# Side-chain swaps in a nanobody against a DUF2147 protein

The starting design is a 124-residue nanobody modelled against a DUF2147 domain-containing protein from Hyphomicrobiales, with its CDR1 and CDR3 loops lying across target strands and the adjoining loops. Structures and changes in binding alike come from computational prediction, and none is measured at the bench.

Target: MRKARLLNPVIPHFAGLRMPVLASAALIAGLSTAHADAIDGAWCSDNGRRIAIEGSSVTTPRGVRMQGAYTRHTFAFTMPGEEVDAGAPVDMVLQGEYRVRVKIGAGEVQVWQRCSPGIS

Starting design: EVQLVESGGGLVKPGGSLRLSCAASGFTDTIYAMAWFRQAPGKEREFVSAINRGGSTYYADSVKGRFTISRDNAKNSLYLQMNSLRAEDTAVYYCAAGLFRFTSITDPSEYDYWGQGTLVTVSS

The predicted pose of the binder on its target:
Amino acid sequence: MRKARLLNPVIPHFAGLRMPVLASAALIAGLSTAHADAIDGAWCSDNGRRIAIEGSSVTTPRGVRMQGAYTRHTFAFTMPGEEVDAGAPVDMVLQGEYRVRVKIGAGEVQVWQRCSPGIS
Amino acid sequence: EVQLVESGGGLVKPGGSLRLSCAASGFTDTIYAMAWFRQAPGKEREFVSAINRGGSTYYADSVKGRFTISRDNAKNSLYLQMNSLRAEDTAVYYCAAGLFRFTSITDPSEYDYWGQGTLVTVSS
């Protein structure tokens, strides 16, 4: 389903701008809004640690990929042996669209933010 | 966020029974544990009972054997069945929800959300 021509050379030539660009844009917009209230995605602490969640899969601050306990608004796992806090239970609870509350071991609850674009 | 609404309080005679309910709404999958606390006039709020996500139950010594905590996950509801009620059970009963694994399940500061309370009066 494509749109029509625009200029004097109304040949549907290379200027045939009937490409379905709109469908791609709609998909991108839909995906953005669909994840706004889910814990999935990359989370960054003020001191530079990163945790990334995709369903039941998590990538830890040192890059270890493992499985954890997932719900739409929570994630839980145990820090693997590669981490400075190895063995600590980690509980994560979504706070709005852009923040997550994180408790590591017996530590105080921290607030992490979604990572900025370009930080992977 | 989580909202909690208690119901079922009232006047009952000593030896009687009452069942409290607490309806949870909002992001209820964030709840790790739910609890009942109570506060009598002039006293500090005290722990009554709790149930965690795994189904473990906890009771204050003063209510063991008389009170039973339960939940219905399909309805996101917490219950407290109170039997053999005594005058000293008179209090406002509060529902509470905690989002994280506890260091101390009886500590009110470990609970993130609270209901408005429901009054239970045990009197002749």
């Amino acid at each position: 389903m494509r749109k029509a021509r625009l200029l004097n050379p109304v040949i549907p030539h290379f200027a045939g701008l009937r490409m379905p660009v709109l469908a791609s844009a709609a998909l991108i917009a839909g995906l953005s809004t669909a994840h706004a209230d889910a814990i999935d995605g990359a989370w960054c602490s003020d001191n530079g640690r990163r945790i990334a969640i995709e369903g039941s899969s998590v990538t830890t601050p040192r890059g270890v990929r493992m499985q954890g306990a997932y719900t739409r608004h929570t994630f839980a796992f145990t820090m693997p042996g590669e981490e400075v806090d190895a063995g600590a239970p980690v509980d994560m609870v979504l706070q709005g669209e852009y923040r997550v509350r994180v408790k590591i071991g017996a530590g105080e609850v921290q607030v992490w933010q979604r990572c900025s674009p370009g930080i992977s | 966020e989580v909202q909690l609404v208690e119901s079922g309080g009232g006047l009952v005679k000593p030896g009687g029974s009452l069942r409290l309910s607490c309806a949870a709404s909002g992001f209820t999958d964030t709840i790790y544990a739910m609890a009942w606390f109570r506060q009598a006039p002039g006293k500090e709020r005290e722990f009554v009972s709790a149930i965690n996500r795994g189904g473990s139950t906890y009771y204050a010594d003063s209510v063991k054997g008389r009170f039973t905590i339960s939940r219905d996950n399909a309805k996101n509801s917490l219950y407290l069945q109170m039997n053999s009620l005594r005058a000293e059970d008179t209090a406002v009963y509060y529902c509470a929800a905690g989002l994280f694994r506890f260091t101390s399940i009886t500590d009110p500061s470990e609970y993130d959300y609270w209901g408005q309370g429901t009054l239970v009066t045990v009197s002749s």

Numbering runs sequentially along each chain and follows no antibody scheme. In CDR1, Phe27 rests on target His73, Asp29 hydrogen-bonds to target Thr71 and His73, and Thr30 lies against target His73, Thr74 and Val93. In CDR3, Leu99 also meets that valine, while Phe100 spreads over target Asp91, Val93, Arg101, Lys103 and Val109. The binder's own Arg101 forms a salt bridge with target Asp91 and a backbone hydrogen bond to target Lys103, and binder Asp112 pairs with target Arg101.

## 1. F27H + R101H

With F27H + R101H, the nanobody scores above the start and becomes the working design. His27 leans on target His73 as the phenylalanine did. His101 gives up the salt bridge but keeps the backbone bond to target Lys103, settles against target Pro89, Asp91 and Lys103, and adds hydrogen bonds to Asp91 and the backbone of Gly105. A compact polar ring appears to suit this spot, although the gain cannot be assigned to either swap alone.

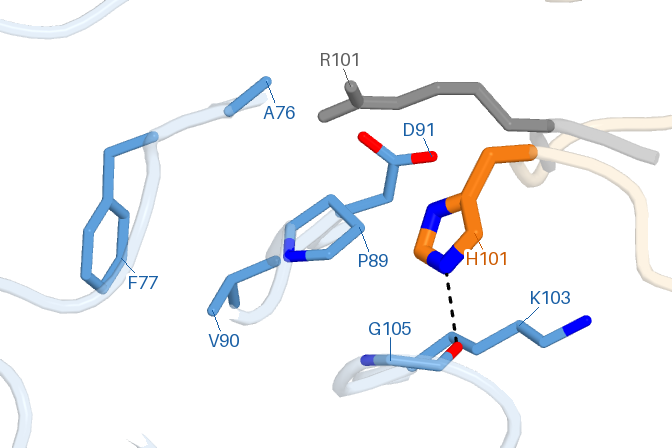
R101H near target Pro89, Asp91, Lys103 and Gly105, with the old side chain in gray, the new one in orange and target residues in blue. Dashes in these pictures mark polar contacts in a single prediction; the description keeps to bonds found in a majority of the models.

## 2. F102L + D112Y

The pair F102L + D112Y scores below the working design and is dropped. Binder Phe102 only grazes target Lys103, and leucine makes no lasting contact. Tyr112 still lies against target Arg101, but a neutral ring cannot reproduce the aspartate's salt bridge. Losing that charge pair is a plausible cost.

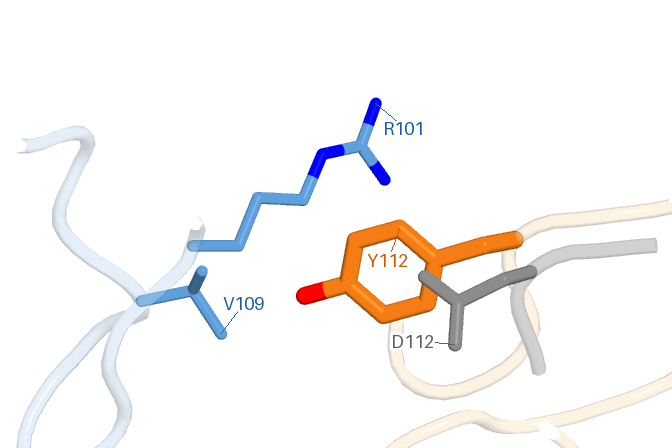
D112Y beside target Arg101 and Val109.

## 3. D29E + F100L

D29E + F100L scores far below the working design. The variant cannot be placed reliably, so only the old contacts offer clues. Glutamate keeps the charge of binder Asp29 but may overreach the hydrogen bonds to target Thr71 and His73. Leucine offers less surface than phenylalanine to the patch around target Val93. Either swap could be responsible.

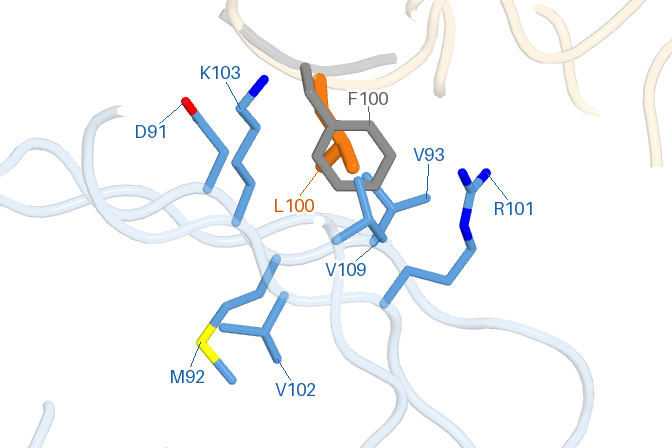
F100L among target Asp91, Val93, Arg101, Lys103 and Val109.

## 4. H101R + T103S

H101R + T103S comes out about level with the working design, which is retained. The binder shifts, Arg101 trades the histidine's contacts for a salt bridge with target Asp91, and Ser103 lacks the threonine's hydrogen bond to target Lys103. The salt bridge may offset these losses. The result cautions against crediting step 1 to binder His101 alone.

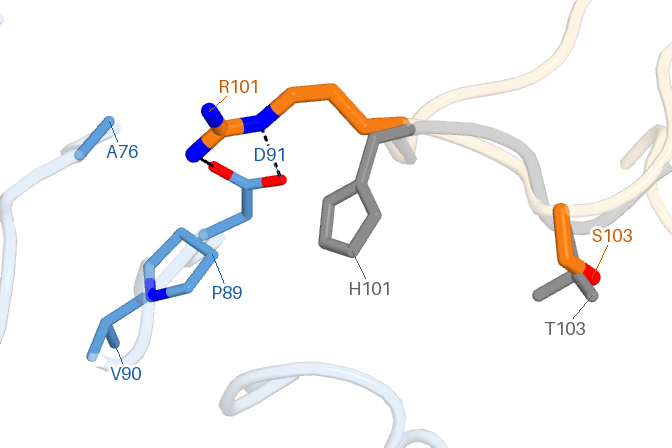
H101R + T103S near target Pro89, Val90 and Asp91, with the old binder laid onto the new pose.

## 5. T30I + F102I

Introducing T30I + F102I puts the variant far below the working design, with no dependable binding geometry. Isoleucine replaces the hydroxyl of Thr30 with a larger, nonpolar group, which may fit poorly against target His73, Thr74 and Val93. Binder Phe102 had little contact to lose, though a branched residue there could alter the shape of CDR3.

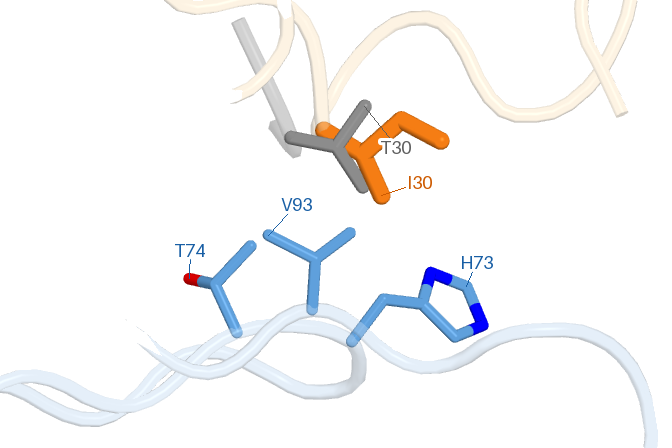
T30I against target His73, Thr74 and Val93.

## 6. L99V + T103F

The L99V + T103F variant also scores far below the working design. Val99 still meets target Val93, while Phe103 exchanges the hydrogen bond to target Lys103 for contact with target Ala106. The binder shifts, and its His101 loses hold of target Pro89 and Lys103. A bulky ring, a shortened hydrophobic side chain or both may displace the loop, spreading the damage to an unchanged neighbour.

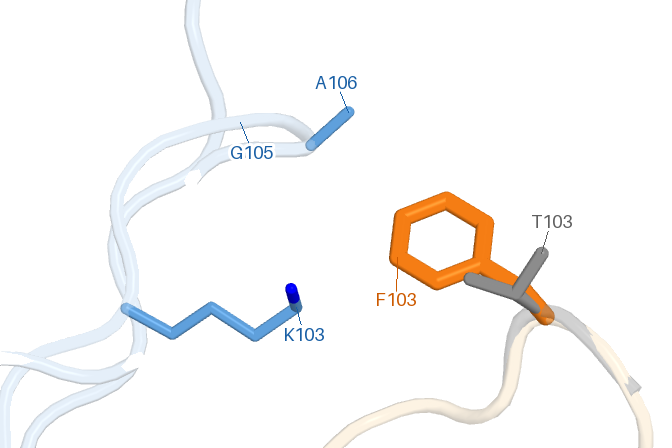
T103F near target Lys103, Gly105 and Ala106, with the old binder laid onto the new pose.

## 7. Y32H + T103D

Y32H + T103D scores above the working design, and both swaps are carried forward with those of step 1. Binder Tyr32 had no stable contact, and His32 only brushes target Asp91. Asp103 turns the hydrogen bond to target Lys103 into a salt bridge, rests on target Ala106 and hydrogen-bonds to the backbone of target Gly107. A short carboxylate is well suited to a lysine flanked by loop backbone. It is the likelier source of the gain, although this step does not separate the swaps.

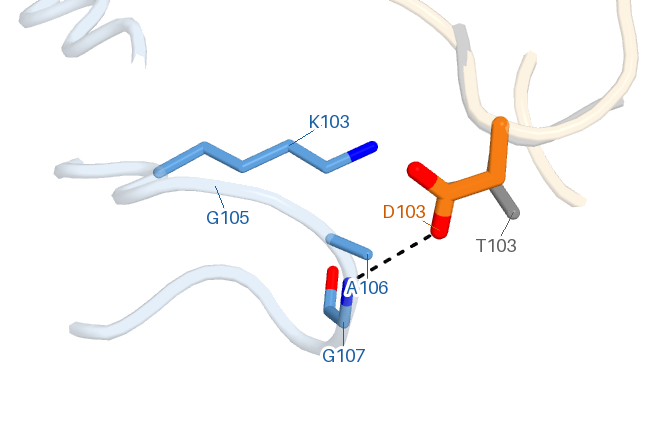
T103D beside target Lys103, Gly105, Ala106 and Gly107.

## 8. F100W + H101L

Against the new working design, F100W + H101L scores far below. No trustworthy placement emerges. Tryptophan may be too large for the space Phe100 fills around target Val93, and leucine cannot make the histidine's side-chain hydrogen bonds to target Asp91 and Gly105.

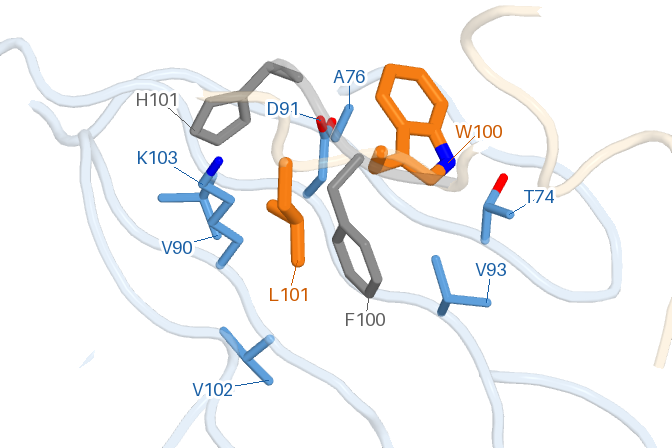
F100W + H101L near target Asp91, Val93 and Lys103, with the variant laid onto the earlier design's pose.

## 9. T30E + F102M

T30E + F102M lands far below the working design. Locally little changes: Glu30 touches the same target residues as threonine, and Met102 skims target Lys103 as phenylalanine did. However, binder Asp29 loses its packing and hydrogen bonds with target His73. A longer, negatively charged neighbour may push the aspartate out of position.

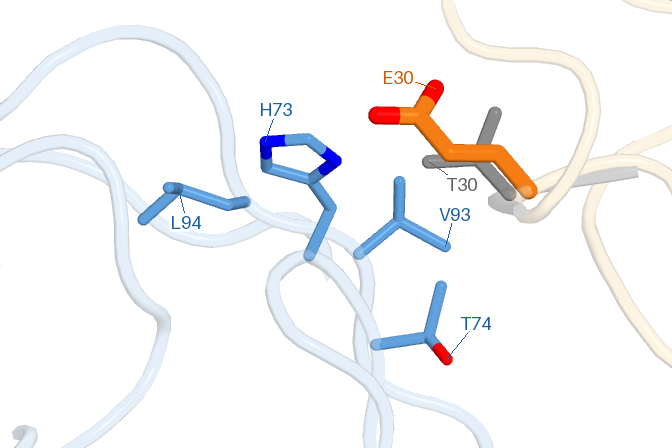
T30E beside target His73, Thr74, Val93 and Leu94.

## 10. H101R + D103S

The swaps H101R + D103S leave the variant far below the working design. Arg101 again replaces the histidine's contacts with a salt bridge to target Asp91, and Ser103 keeps none of the aspartate's contacts with target Lys103, Ala106 and Gly107. The same arginine and serine made little difference in step 4, where serine replaced threonine. The contrast suggests that binder Asp103 is worth considerably more than the threonine before it.

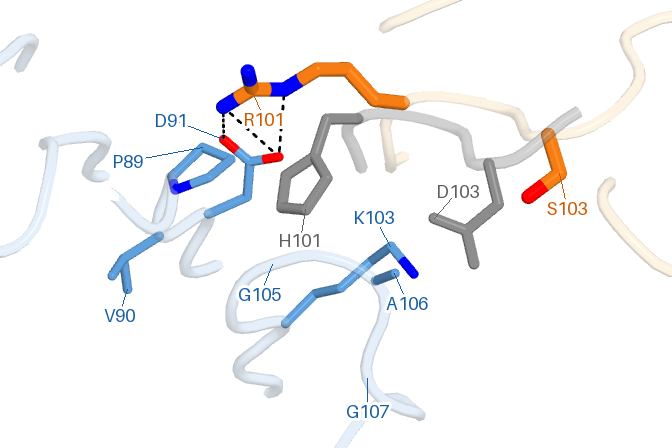
H101R + D103S near target Asp91, Lys103, Ala106 and Gly107.

## 11. D29W + F100E

D29W + F100E scores far below the working design, and its position on the target is uncertain. Tryptophan puts a large ring where a small acid bonded to target Thr71 and His73. Glutamate removes the aromatic surface at binder position 100 and would bring a negative charge near target Val93 and Asp91, a cost that nearby basic residues may not repay.

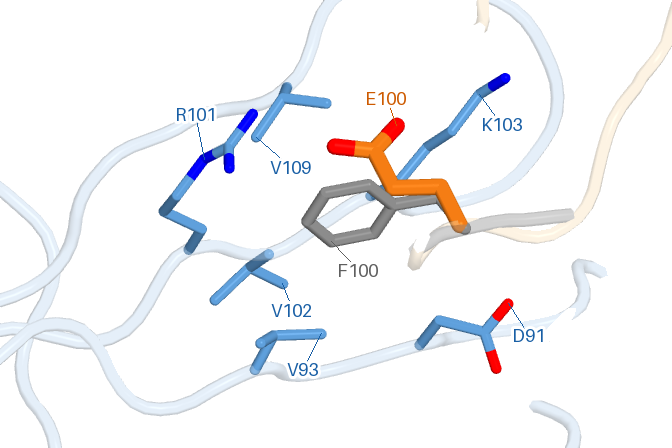
F100E among target Asp91, Val93, Arg101 and Lys103, with the variant laid onto the earlier design's pose.

## 12. H27G + F100G

With H27G + F100G, the design falls far below the working design and yields no reliable complex. Glycine removes both the ring that covered target His73 and the ring that covered the patch around target Val93. It may also loosen both loops, making them costlier to order on binding.

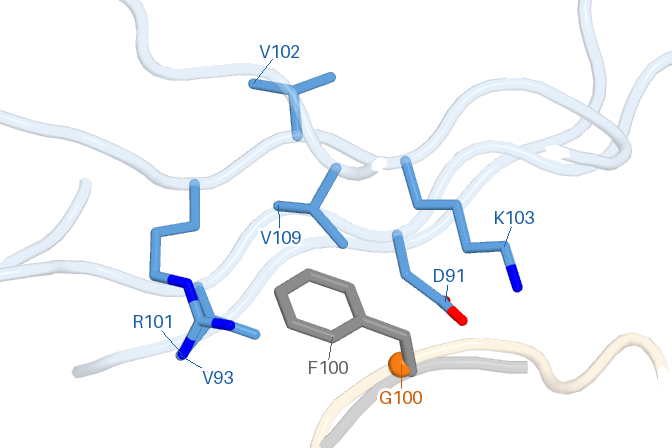
F100G near target Val93, Arg101, Lys103 and Val109, with the variant laid onto the earlier design's pose.

## 13. H27F + H101P

The combination H27F + H101P scores far below the working design. Phe27 keeps the contact with target His73, but Pro101 retains only packing against target Asp91. Binder Asp103 also loses its salt bridge to target Lys103 and its contact with target Ala106. Proline lacks a backbone amide hydrogen and restricts the chain, so it may both remove hydrogen bonds and bend the following residues away.

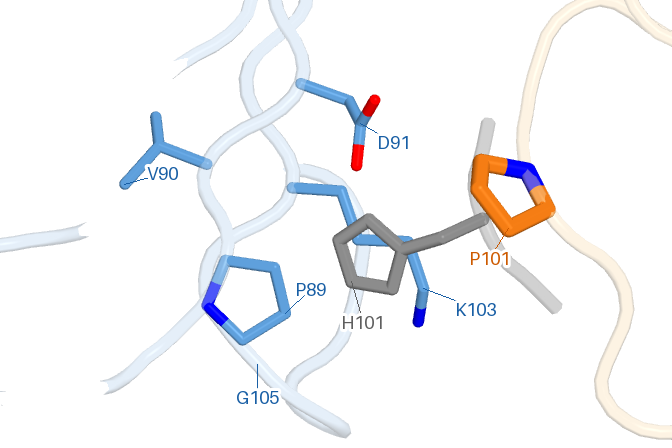
H101P beside target Pro89, Asp91, Lys103 and Gly105.

## 14. H101Y + D103M

H101Y + D103M ends up far below the working design. The nanobody sits differently, with Tyr101 keeping a backbone bond to target Asp91 but lying against target Ala69 and Ala76. Uncharged Met103 finds no lasting partner. The larger ring may not fit the histidine's site, and the aspartate is no longer there to hold the loop by target Lys103.

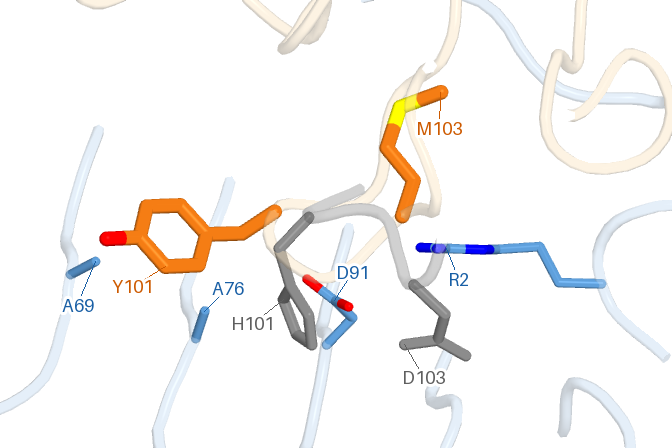
H101Y + D103M near target Ala69, Ala76 and Asp91, with the old binder laid onto the new pose.

## 15. H27F + H101V

H27F + H101V scores far below the working design, without a well-defined placement. Binder Phe27 reaches target His73 in both the start and step 13, so suspicion falls more on Val101, whose branched, nonpolar side chain cannot hydrogen-bond as histidine does. A cost from the swap at position 27 is not excluded.

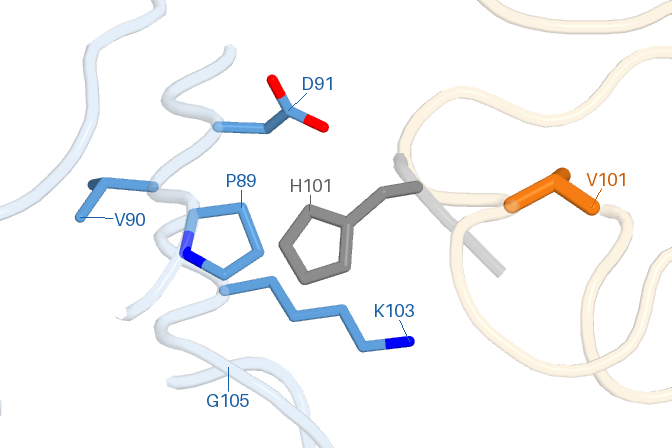
H101V near target Pro89, Asp91, Lys103 and Gly105, with the variant laid onto the earlier design's pose.

## The resulting design and its interface

The best design is that of step 7, carrying F27H + Y32H + R101H + T103D. It scores far above the start, and its interface is predicted with confidence.

Final design: EVQLVESGGGLVKPGGSLRLSCAASGHTDTIHAMAWFRQAPGKEREFVSAINRGGSTYYADSVKGRFTISRDNAKNSLYLQMNSLRAEDTAVYYCAAGLFHFDSITDPSEYDYWGQGTLVTVSS

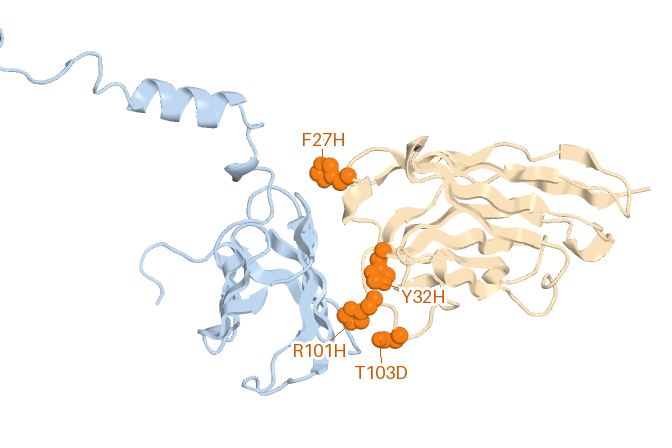
The whole final complex, with the target in pale blue, the binder in pale orange and the side chains that differ from the start as orange spheres.

Because every step pairs two swaps, preferences at single positions remain inferences. In CDR1, the predictions favor a ring at 27, a short acid at 29 and a small threonine at 30, all gathered around target His73. His32 lies at the margin of the interface, and its contribution is unclear.

In CDR3, they favor leucine at 99 and phenylalanine at 100 over the patch around target Val93. Every variant that replaces Phe100, whether with a smaller, larger or charged residue, scores far below its parent. Position 101 appears to need a polar partner for target Asp91: histidine serves, and arginine is tolerated in one setting. Acids complete the interface, with binder Asp103 and the unchanged Glu110 forming salt bridges to target Lys103, and binder Asp112 to target Arg101.

The predictions disfavor variants that add bulk at binder positions 29 or 30, place leucine, valine, proline or tyrosine at 101, or remove the acid at 103 or 112. What they favor overall is a phenylalanine-centred core, bordered by compact hydrogen-bonding side chains and by acids that meet the target's basic residues.